The target is a TfoX/Sxy family protein from Alphaproteobacteria, or possibly one domain of it. The site is mostly strands and their adjoining loops, rich in methionine and dotted with arginines and lysines.

Target sequence: MASPLSEDLAERIRAVLAGTGSLREVRMFGGLCFMLNGNMVAGTSKRGFLVRVGKDQHARALMRPDARSMEMSGRPMQGYVLVDPPPRDEQTLRDWLDLAVAFVKTLPPKPARSMQRRTL

The binder is a 70-residue minibinder that meets this site mainly through its second and third helices.

Starting binder sequence: NEEEEYEGGSLDNLPPKVKKEIIDFVKKIPSDKTVEEVVKLFFKKFGKKRVKNVTFDIAVLYEHVNDENQ

A model of the two together, with the target as the first chain:
């Protein structure tokens, strides 16, 4: 199960994203993915707070405090920023999520396959 | 000790052969799947125990690969 701090962050993210579109949460073992219109917009994990800002916003997003590129196989993943520690300030959290929402809304929506439960 | 190697949760912590198999498989998945469907495909292909602690990374990788195809 995720730590209490991870669940608190998830509730804060959920509150900010409410009303931005068709929101789904996909609980992973060790983390939570937030999907907006079927596309990942943000996530939580032990790496920290993940924000999908897109490649056009990536360099500017990295200028913000506590931001770093998500890396896989030693390479930065363009468009994916980790914020660690996650913002304690609600406005800062909202500012990050606004970037992600703006990007994700440019993507084609995906059909959601909804089950009664979102736990895998 | 439930949080040992599996709780690391990173593709980079997997043996290079396993990591390559995962990357190759994700590239074969059509771009119209939800992350839930992708995870189920991974569980079927690799076995749940083998990949359950890297599913967050797999989901991000899938979305990233689709970005390059879009």
């Amino acid at each position: 199960m995720a730590s209490p701090l991870s669940e608190d962050l998830a509730e804060r993210i959920r509150a900010v994203l409410a009303g931005t579109g068709s929101l789904r949460e996909v609980r992973m073992f060790g983390g939570l993915c937030f999907m907006l219109n079927g596309n990942m917009v943000a996530g939580t994990s032990k790496r920290g707070f993940l924000v999908r800002v897109g490649k056009d916003q990536h360099a500017r997003a990295l200028m913000r405090p506590d931001a770093r590129s998500m890396e896989m196989s030693g390479r930065p993943m363009q468009g994916y920023v980790l914020v660690d520690p996650p913002p304690r300030d609600e406005q800062t959290l909202r500012d990050w999520l606004d970037l992600a929402v703006a990007f994700v809304k440019t993507l084609p929506p995906k059909p959601a396959r909804s089950m009664q439960r979102r736990t895998l | 000790n439930e949080e040992e190697e599996y709780e690391g949760g990173s593709l980079d912590n997997l043996p290079p052969k396993v990591k390559k198999e995962i990357i190759d498989f994700v590239k074969k998945i059509p771009s119209d799947k939800t992350v839930e469907e992708v995870v189920k495909l991974f569980f079927k292909k690799f076995g749940k125990k083998r990949v359950k602690n890297v599913t967050f990374d797999i989901a991000v990788l899938y979305e990233h690969v689709n970005d390059e195809n879009q």

Nothing here is measured experimentally: structures and binding effects are all computational predictions. Each candidate is built on the template, meaning the best design so far. Swapped residues always belong to the binder, and the partners they touch belong to the target.

## A59R and E63Q

On helix 3, Ala59 only grazes the target, while Glu63 lies against Met40 and forms salt bridges with Arg52 and Lys110. Compared with the template, the candidate shows a predicted loss of affinity and is dropped. Arg59 reaches the target's Met28, Cys33 and Met35, and Gln63 merely rests against Arg52. The lost bridges could be responsible, as could a charge placed among nonpolar side chains.

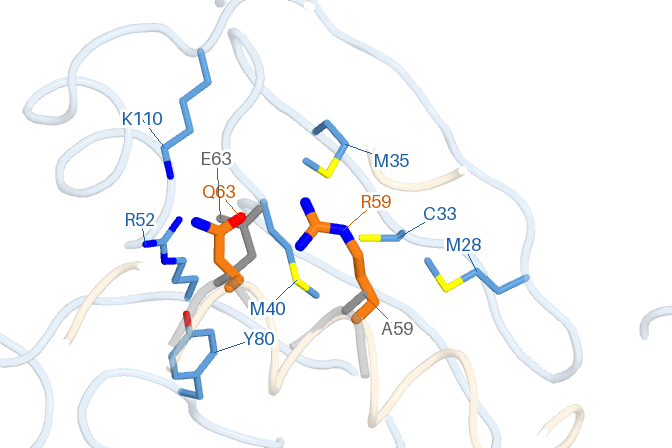
E63Q and A59R near target Met28, Met40, Arg52 and Lys110, with old side chains gray, new ones orange and target residues blue. Here and below, any dashes link polar atoms that lie close in one sampled model; the text follows the consensus of the predictions, so the two can differ.

## V35S and V60F

Val35 on helix 2 touches the target's Met28 and Met35, and Val60 on helix 3 nestles among Met40, Met70, Met72, Met77 and Tyr80. Once these swaps are in, predicted affinity is far lower, so the template stays. The binder cannot be placed reliably, leaving no new contacts to read. Phenylalanine may be too bulky, or serine too small and polar.

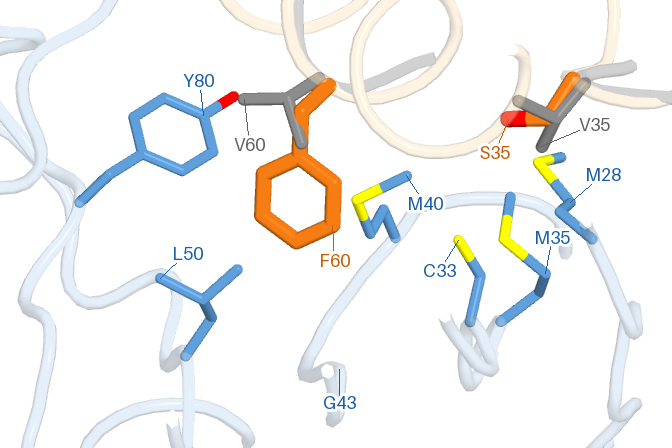
V60F and V35S with target Met28, Met35, Met40 and Tyr80.

## V60Q and E63T

Here Val60, in the target's methionine cluster, changes along with Glu63, the partner of Arg52 and Lys110. Binding is expected to fall, and neither swap is kept. Gln60 touches Met40, Leu50 and Met70 but leaves Met72, Met77 and Tyr80, while Thr63 hydrogen-bonds to Tyr80. That bond probably cannot repay the lost charge pairing and nonpolar packing.

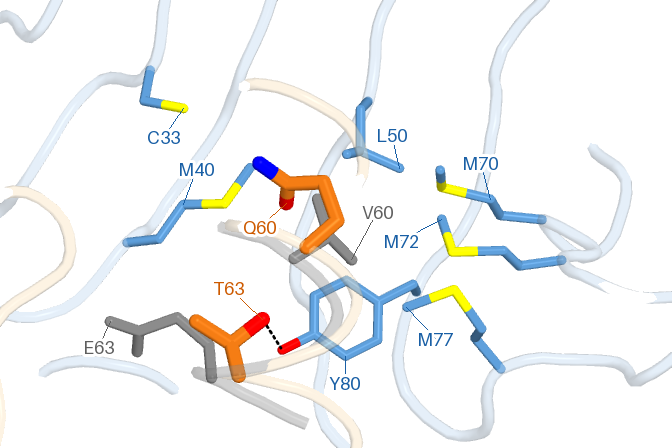
V60Q and E63T with target Met40, Met70, Met72 and Tyr80.

## G9D and K19Q

Gly9, in a loop, brushes the target's Arg47, and Lys19 on helix 1 brushes Ser73. Relative to the template, this candidate shows a predicted gain in affinity and becomes the new template. Gln19 hydrogen-bonds to Ser73, whereas Asp9 finds no lasting partner. The added bond is a plausible cause, though the swaps are not tested separately.

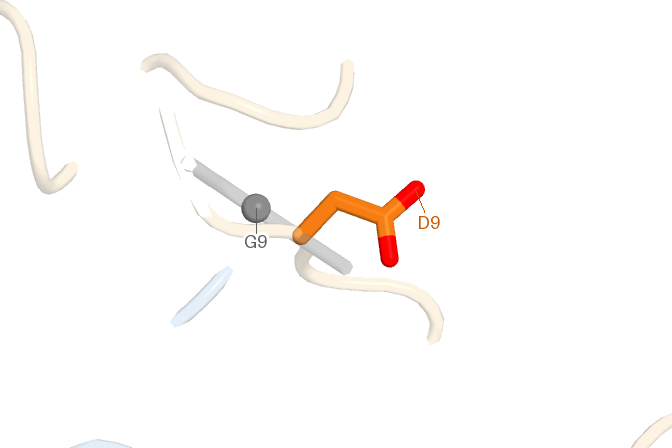
G9D, with no target residue close enough to draw.

## V35I and H64Y

Val35 lies against the target's Val26, Met28 and Met35. His64 on helix 3 touches Met77 and Tyr80 and hydrogen-bonds to the Gln78 backbone. With both swaps in place, computed affinity is higher, and both are carried forward. Ile35 extends to Cys33, Tyr64 keeps Met77 and Tyr80 without the Gln78 bond, and the binder's Glu68 gains a salt bridge to target Lys55. Slightly larger side chains may fill these nonpolar surfaces better.

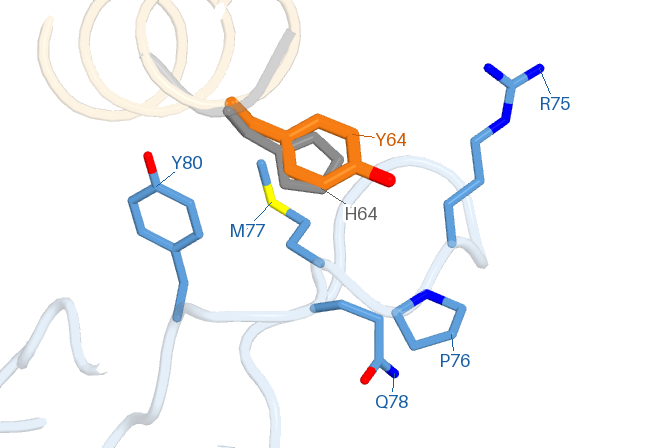
H64Y beside target Met77, Gln78 and Tyr80.

## V51L and T55S

Loop residue Val51 has no regular partner, while Thr55 on helix 3 touches the target's Met28 and hydrogen-bonds to the Phe29 backbone. Binding is expected to hold, and the template is unchanged. Ser55 preserves both interactions and Leu51 stays unengaged, suggesting that the threonine methyl adds little.

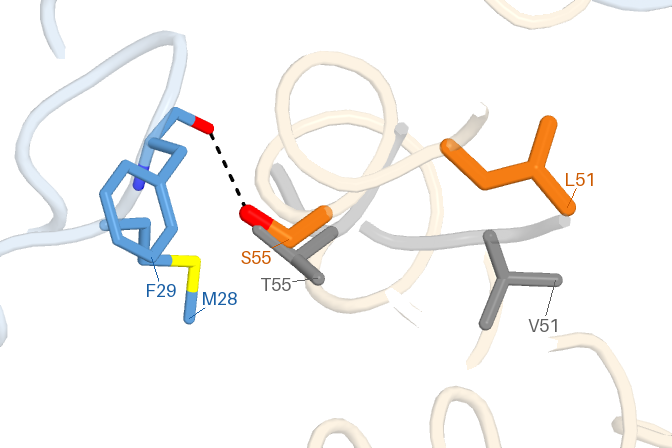
T55S and V51L with target Met28 and Phe29.

## I23Q and E37D

Ile23 on helix 1 skims the target's Ser73 and Arg75, and Glu37 on helix 2 pairs with Arg113. Against the template, the candidate shows essentially no change in predicted affinity and is not adopted. Gln23 gains a hydrogen bond to Ser73, while the shorter Asp37 loses its bridge. These effects may cancel, or both may be small.

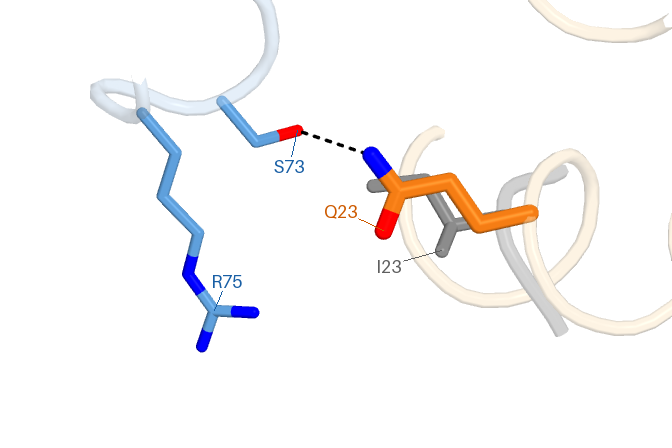
I23Q beside target Ser73 and Arg75.

## F56H and E63I

Phe56 on helix 3 sits on the target's strands, against Gly31, Cys33, Gly43, Ser45 and Leu50. Glu63 bonds to Arg52 and the Met40 backbone. Once these swaps are made, modelled affinity is lower, and the template stands. His56 hydrogen-bonds to the Leu32 and Thr44 backbones but leaves Cys33, Gly43 and Leu50, and Ile63 keeps only its packing against Met40. The new bonds apparently do not make up for what the two positions surrender.

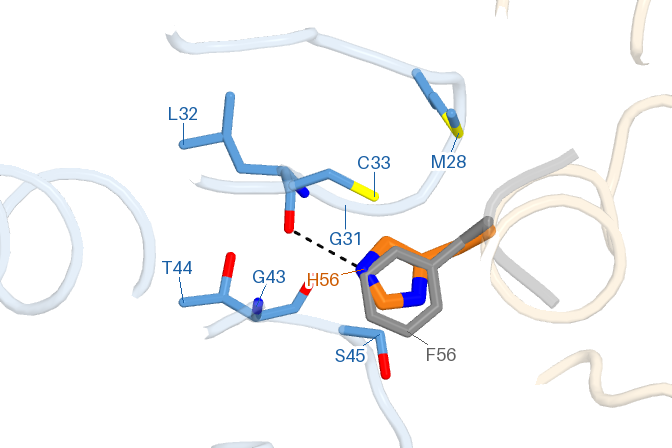
F56H among target Gly31, Leu32, Cys33, Thr44 and Ser45.

## D57L and E68D

On helix 3, Asp57 pairs with the target's Arg47 and touches Met72, and Glu68 pairs with Lys55. For this candidate binding is predicted to fall, so it is set aside. Leu57 rests on Met70 instead, and Asp68 makes no sustained contact. Losing both salt bridges is the likeliest explanation.

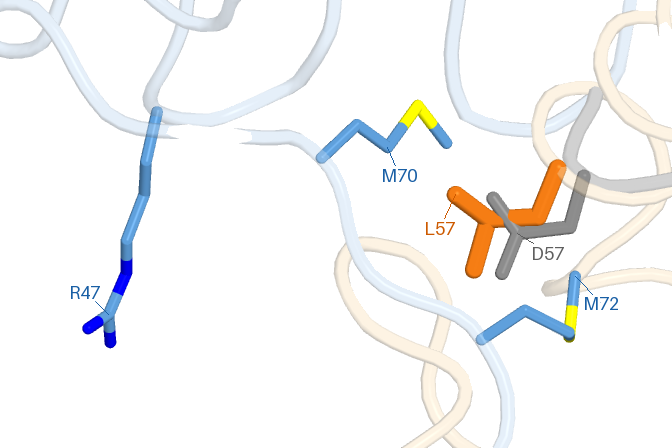
D57L with target Arg47, Met70 and Met72.

## F56A and E68S

These swaps remove the Phe56 ring from the target's strands and the Glu68 charge from beside Lys55. Compared with the template, the binder shows a computed loss of affinity, and both are discarded. Ala56 touches only Met28, and Ser68 has no stable partner. Uncovering the strand surface probably hurts, although the missing bridge may contribute.

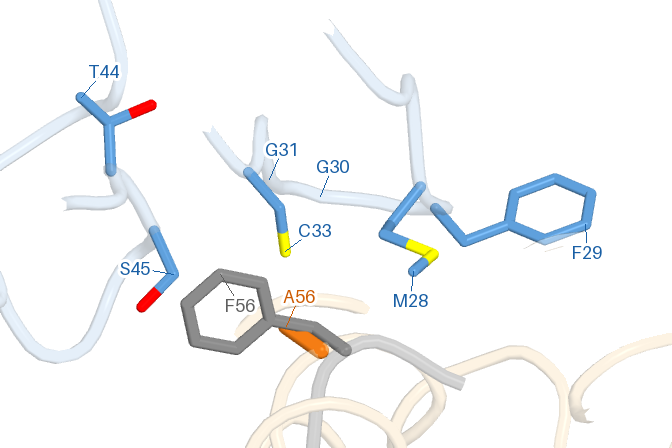
F56A with target Met28, Gly31, Cys33 and Ser45.

## L11I and V18L

Loop residue Leu11 leans on the target's Met72, and Val18 on helix 1 has no consistent contact. With the pair in the sequence, predicted affinity is higher, making this the template. Ile11 only grazes Met72 and Ser73, Leu18 stays off the target, and the binder's Phe56 picks up target Leu32. These contacts do not clearly explain the gain.

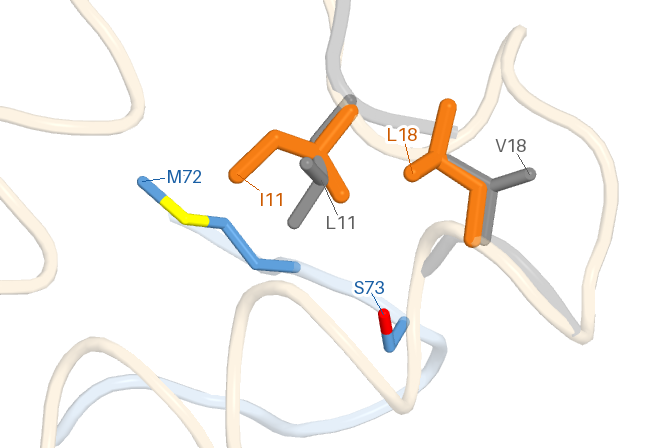
L11I and V18L with target Met72 and Ser73.

## N53K and D67N

Asn53, in a loop, touches the target's Phe29. Asp67 on helix 3 pairs with Arg52 and hydrogen-bonds to Tyr80. Binding is expected to stay about level, and the template is retained. Lys53 still meets Phe29, while Asn67 just skims Arg52, Phe103 and Leu107. The Asp67 bridge looks dispensable, perhaps because the binder's Glu63 also engages that arginine.

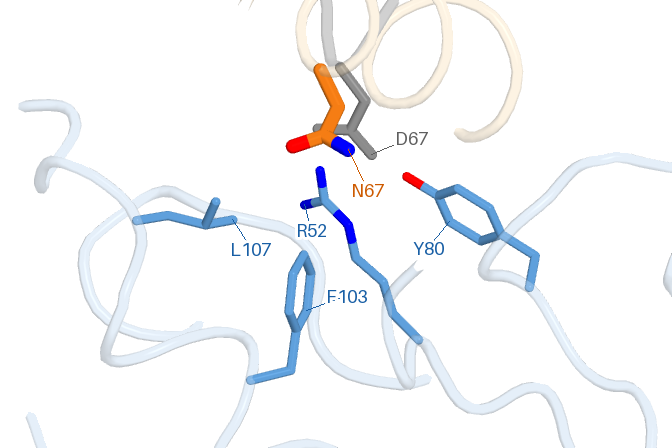
D67N near target Arg52, Tyr80, Phe103 and Leu107.

## T55I and E63P

Thr55 touches the target's Met28 and bonds to the Phe29 backbone, and Glu63 engages Met40, Arg52 and Lys110. Next to the template, this candidate shows a predicted loss of affinity and goes no further. Ile55 contacts Met28 and Phe29 without the hydrogen bond, and Pro63 hardly reaches Arg52 or Tyr80. The missing polar interactions probably matter, and proline may also strain helix 3.

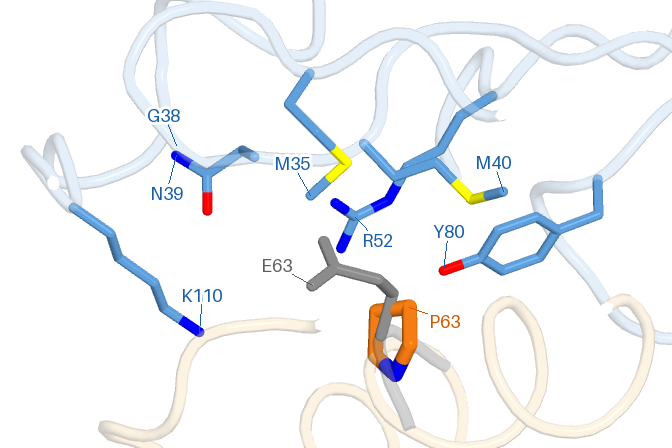
E63P with target Met40, Arg52, Tyr80 and Lys110.

## V39D and D57W

Val39 on helix 2 covers the target's Met28, and Asp57 pairs with Arg47 beside Met72. Once both are swapped, computed affinity is far lower, and the template stays. Asp39 nearly loses Met28, while Trp57 spreads over Ser45, Arg47, Met70 and Met72 without a salt bridge. The likely trouble is a charge added at a nonpolar patch and another removed where it had a partner.

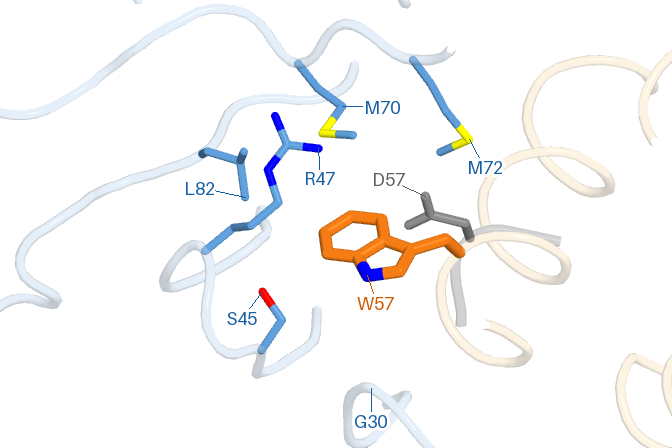
D57W among target Ser45, Arg47, Met70 and Met72.

## N53Q and F56K

Asn53 touches the target's Phe29, and Phe56 covers the strand surface around Cys33, Gly43 and Leu50. Binding is predicted to fall steeply, so neither swap is kept. Gln53 loses Phe29, and Lys56 touches Ser45 and hydrogen-bonds to the Leu32 and Thr44 backbones. As with histidine, backbone bonds seem a poor substitute for the phenyl ring's packing, and partly burying a charge may add to the cost.

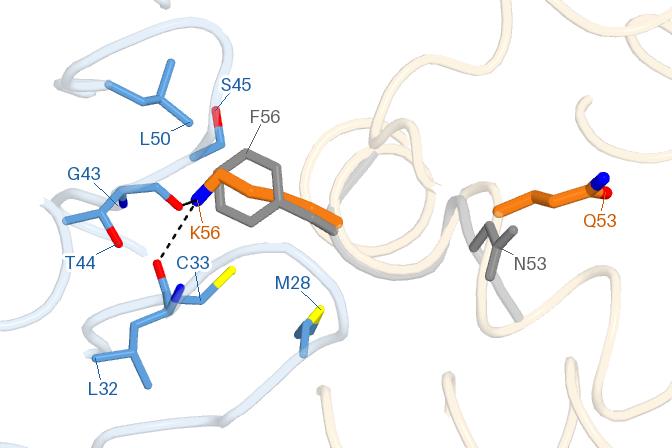
F56K and N53Q with target Leu32, Cys33, Thr44 and Leu50.

## F56A and E63I

This candidate replaces both Phe56, on the target's strands, and Glu63, which bridges to Arg52 and Lys110. In comparison with the template, it shows a large predicted loss of affinity and is rejected. Ala56 touches only Met28, Ile63 only Met40, and the binder shifts on the target. F56A cost less alongside E68S, hinting that Glu63 matters more than Glu68, though the templates differ.

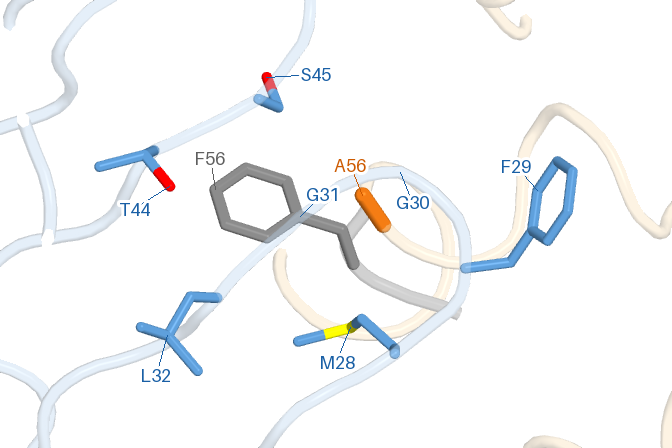
F56A near target Met28, Gly31, Leu32 and Thr44.

## I35Y and L61V

Ile35 fits against the target's Val26, Met28, Cys33 and Met35, and Leu61 on helix 3 touches Met72. With these swaps in, modelled affinity is lower, and the template stands. Val61 keeps Met72, while Tyr35 leaves Val26 and reaches Met40 and Arg113. The binder's Glu36 also loses its bridge to target Arg24, so the larger ring may be displacing helix 2.

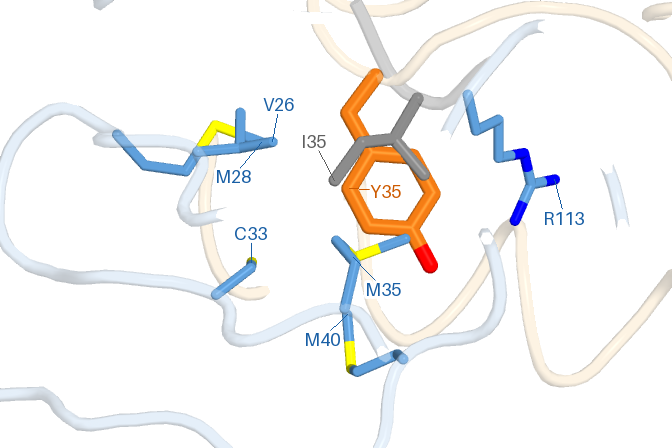
I35Y among target Val26, Met28, Met35, Met40 and Arg113.

## D57E and E63R

Asp57 pairs with the target's Arg47, and Glu63 with Arg52 and Lys110. Binding is expected to fall sharply, and the candidate is dropped. Glu57 preserves its bridge, but Arg63 retains only packing against Met40, and the binder's Tyr64 and Asp67 lose their hydrogen bonds to target Tyr80. Reversing the charge beside a basic patch is the more likely culprit.

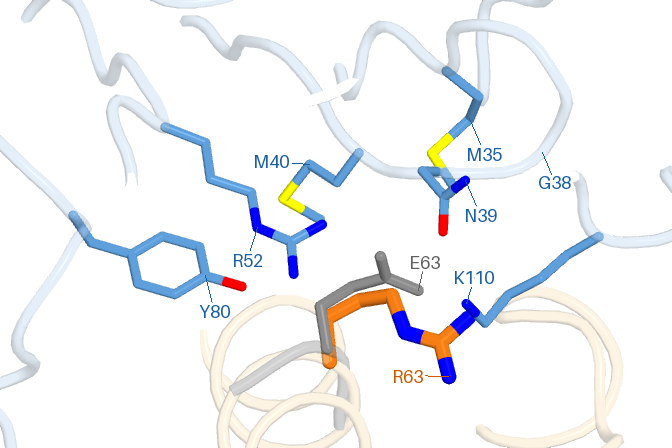
E63R with target Met40, Arg52, Tyr80 and Lys110.

## The resulting design

The best design carries G9D, L11I, V18L, K19Q, V35I and H64Y, and its predicted binding is far better than that of the start.

Final binder sequence: NEEEEYEGDSIDNLPPKLQKEIIDFVKKIPSDKTIEEVVKLFFKKFGKKRVKNVTFDIAVLYEYVNDENQ

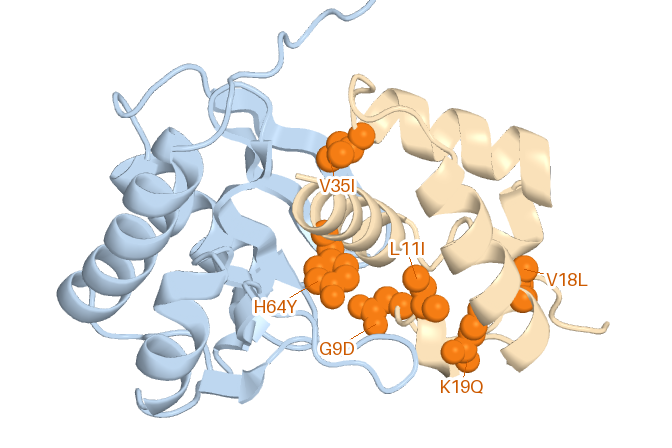
The final complex, with the target pale blue, the binder pale orange and side chains that differ from the start as orange spheres.

## What the target wants

Because the swaps come in pairs, preferences at single positions are inferences. On helix 3, the predictions favor phenylalanine at binder position 56 against the target's strands, a compact nonpolar residue at 60 among the methionines, and glutamate at 63 facing target Arg52 and Lys110. They also favor acids at 57 and 68, opposite target Arg47 and Lys55, and tyrosine at 64 beside target Met77 and Tyr80. Threonine or serine serves at 55.

On helix 2, they favor modest hydrophobic side chains, Ile35 and Val39, over the patch around target Met28. At the edge, binder Gln19 offers a hydrogen bond to target Ser73, while positions 37, 51 and 67 appear to tolerate conservative swaps.

The predictions argue against small or polar residues at 56, bulky or polar ones at 35 and 60, a charge at 39, and removing or reversing the charge at 63. Extra contacts seem to count for little when they come at the expense of a fitted nonpolar side chain or a well-placed salt bridge.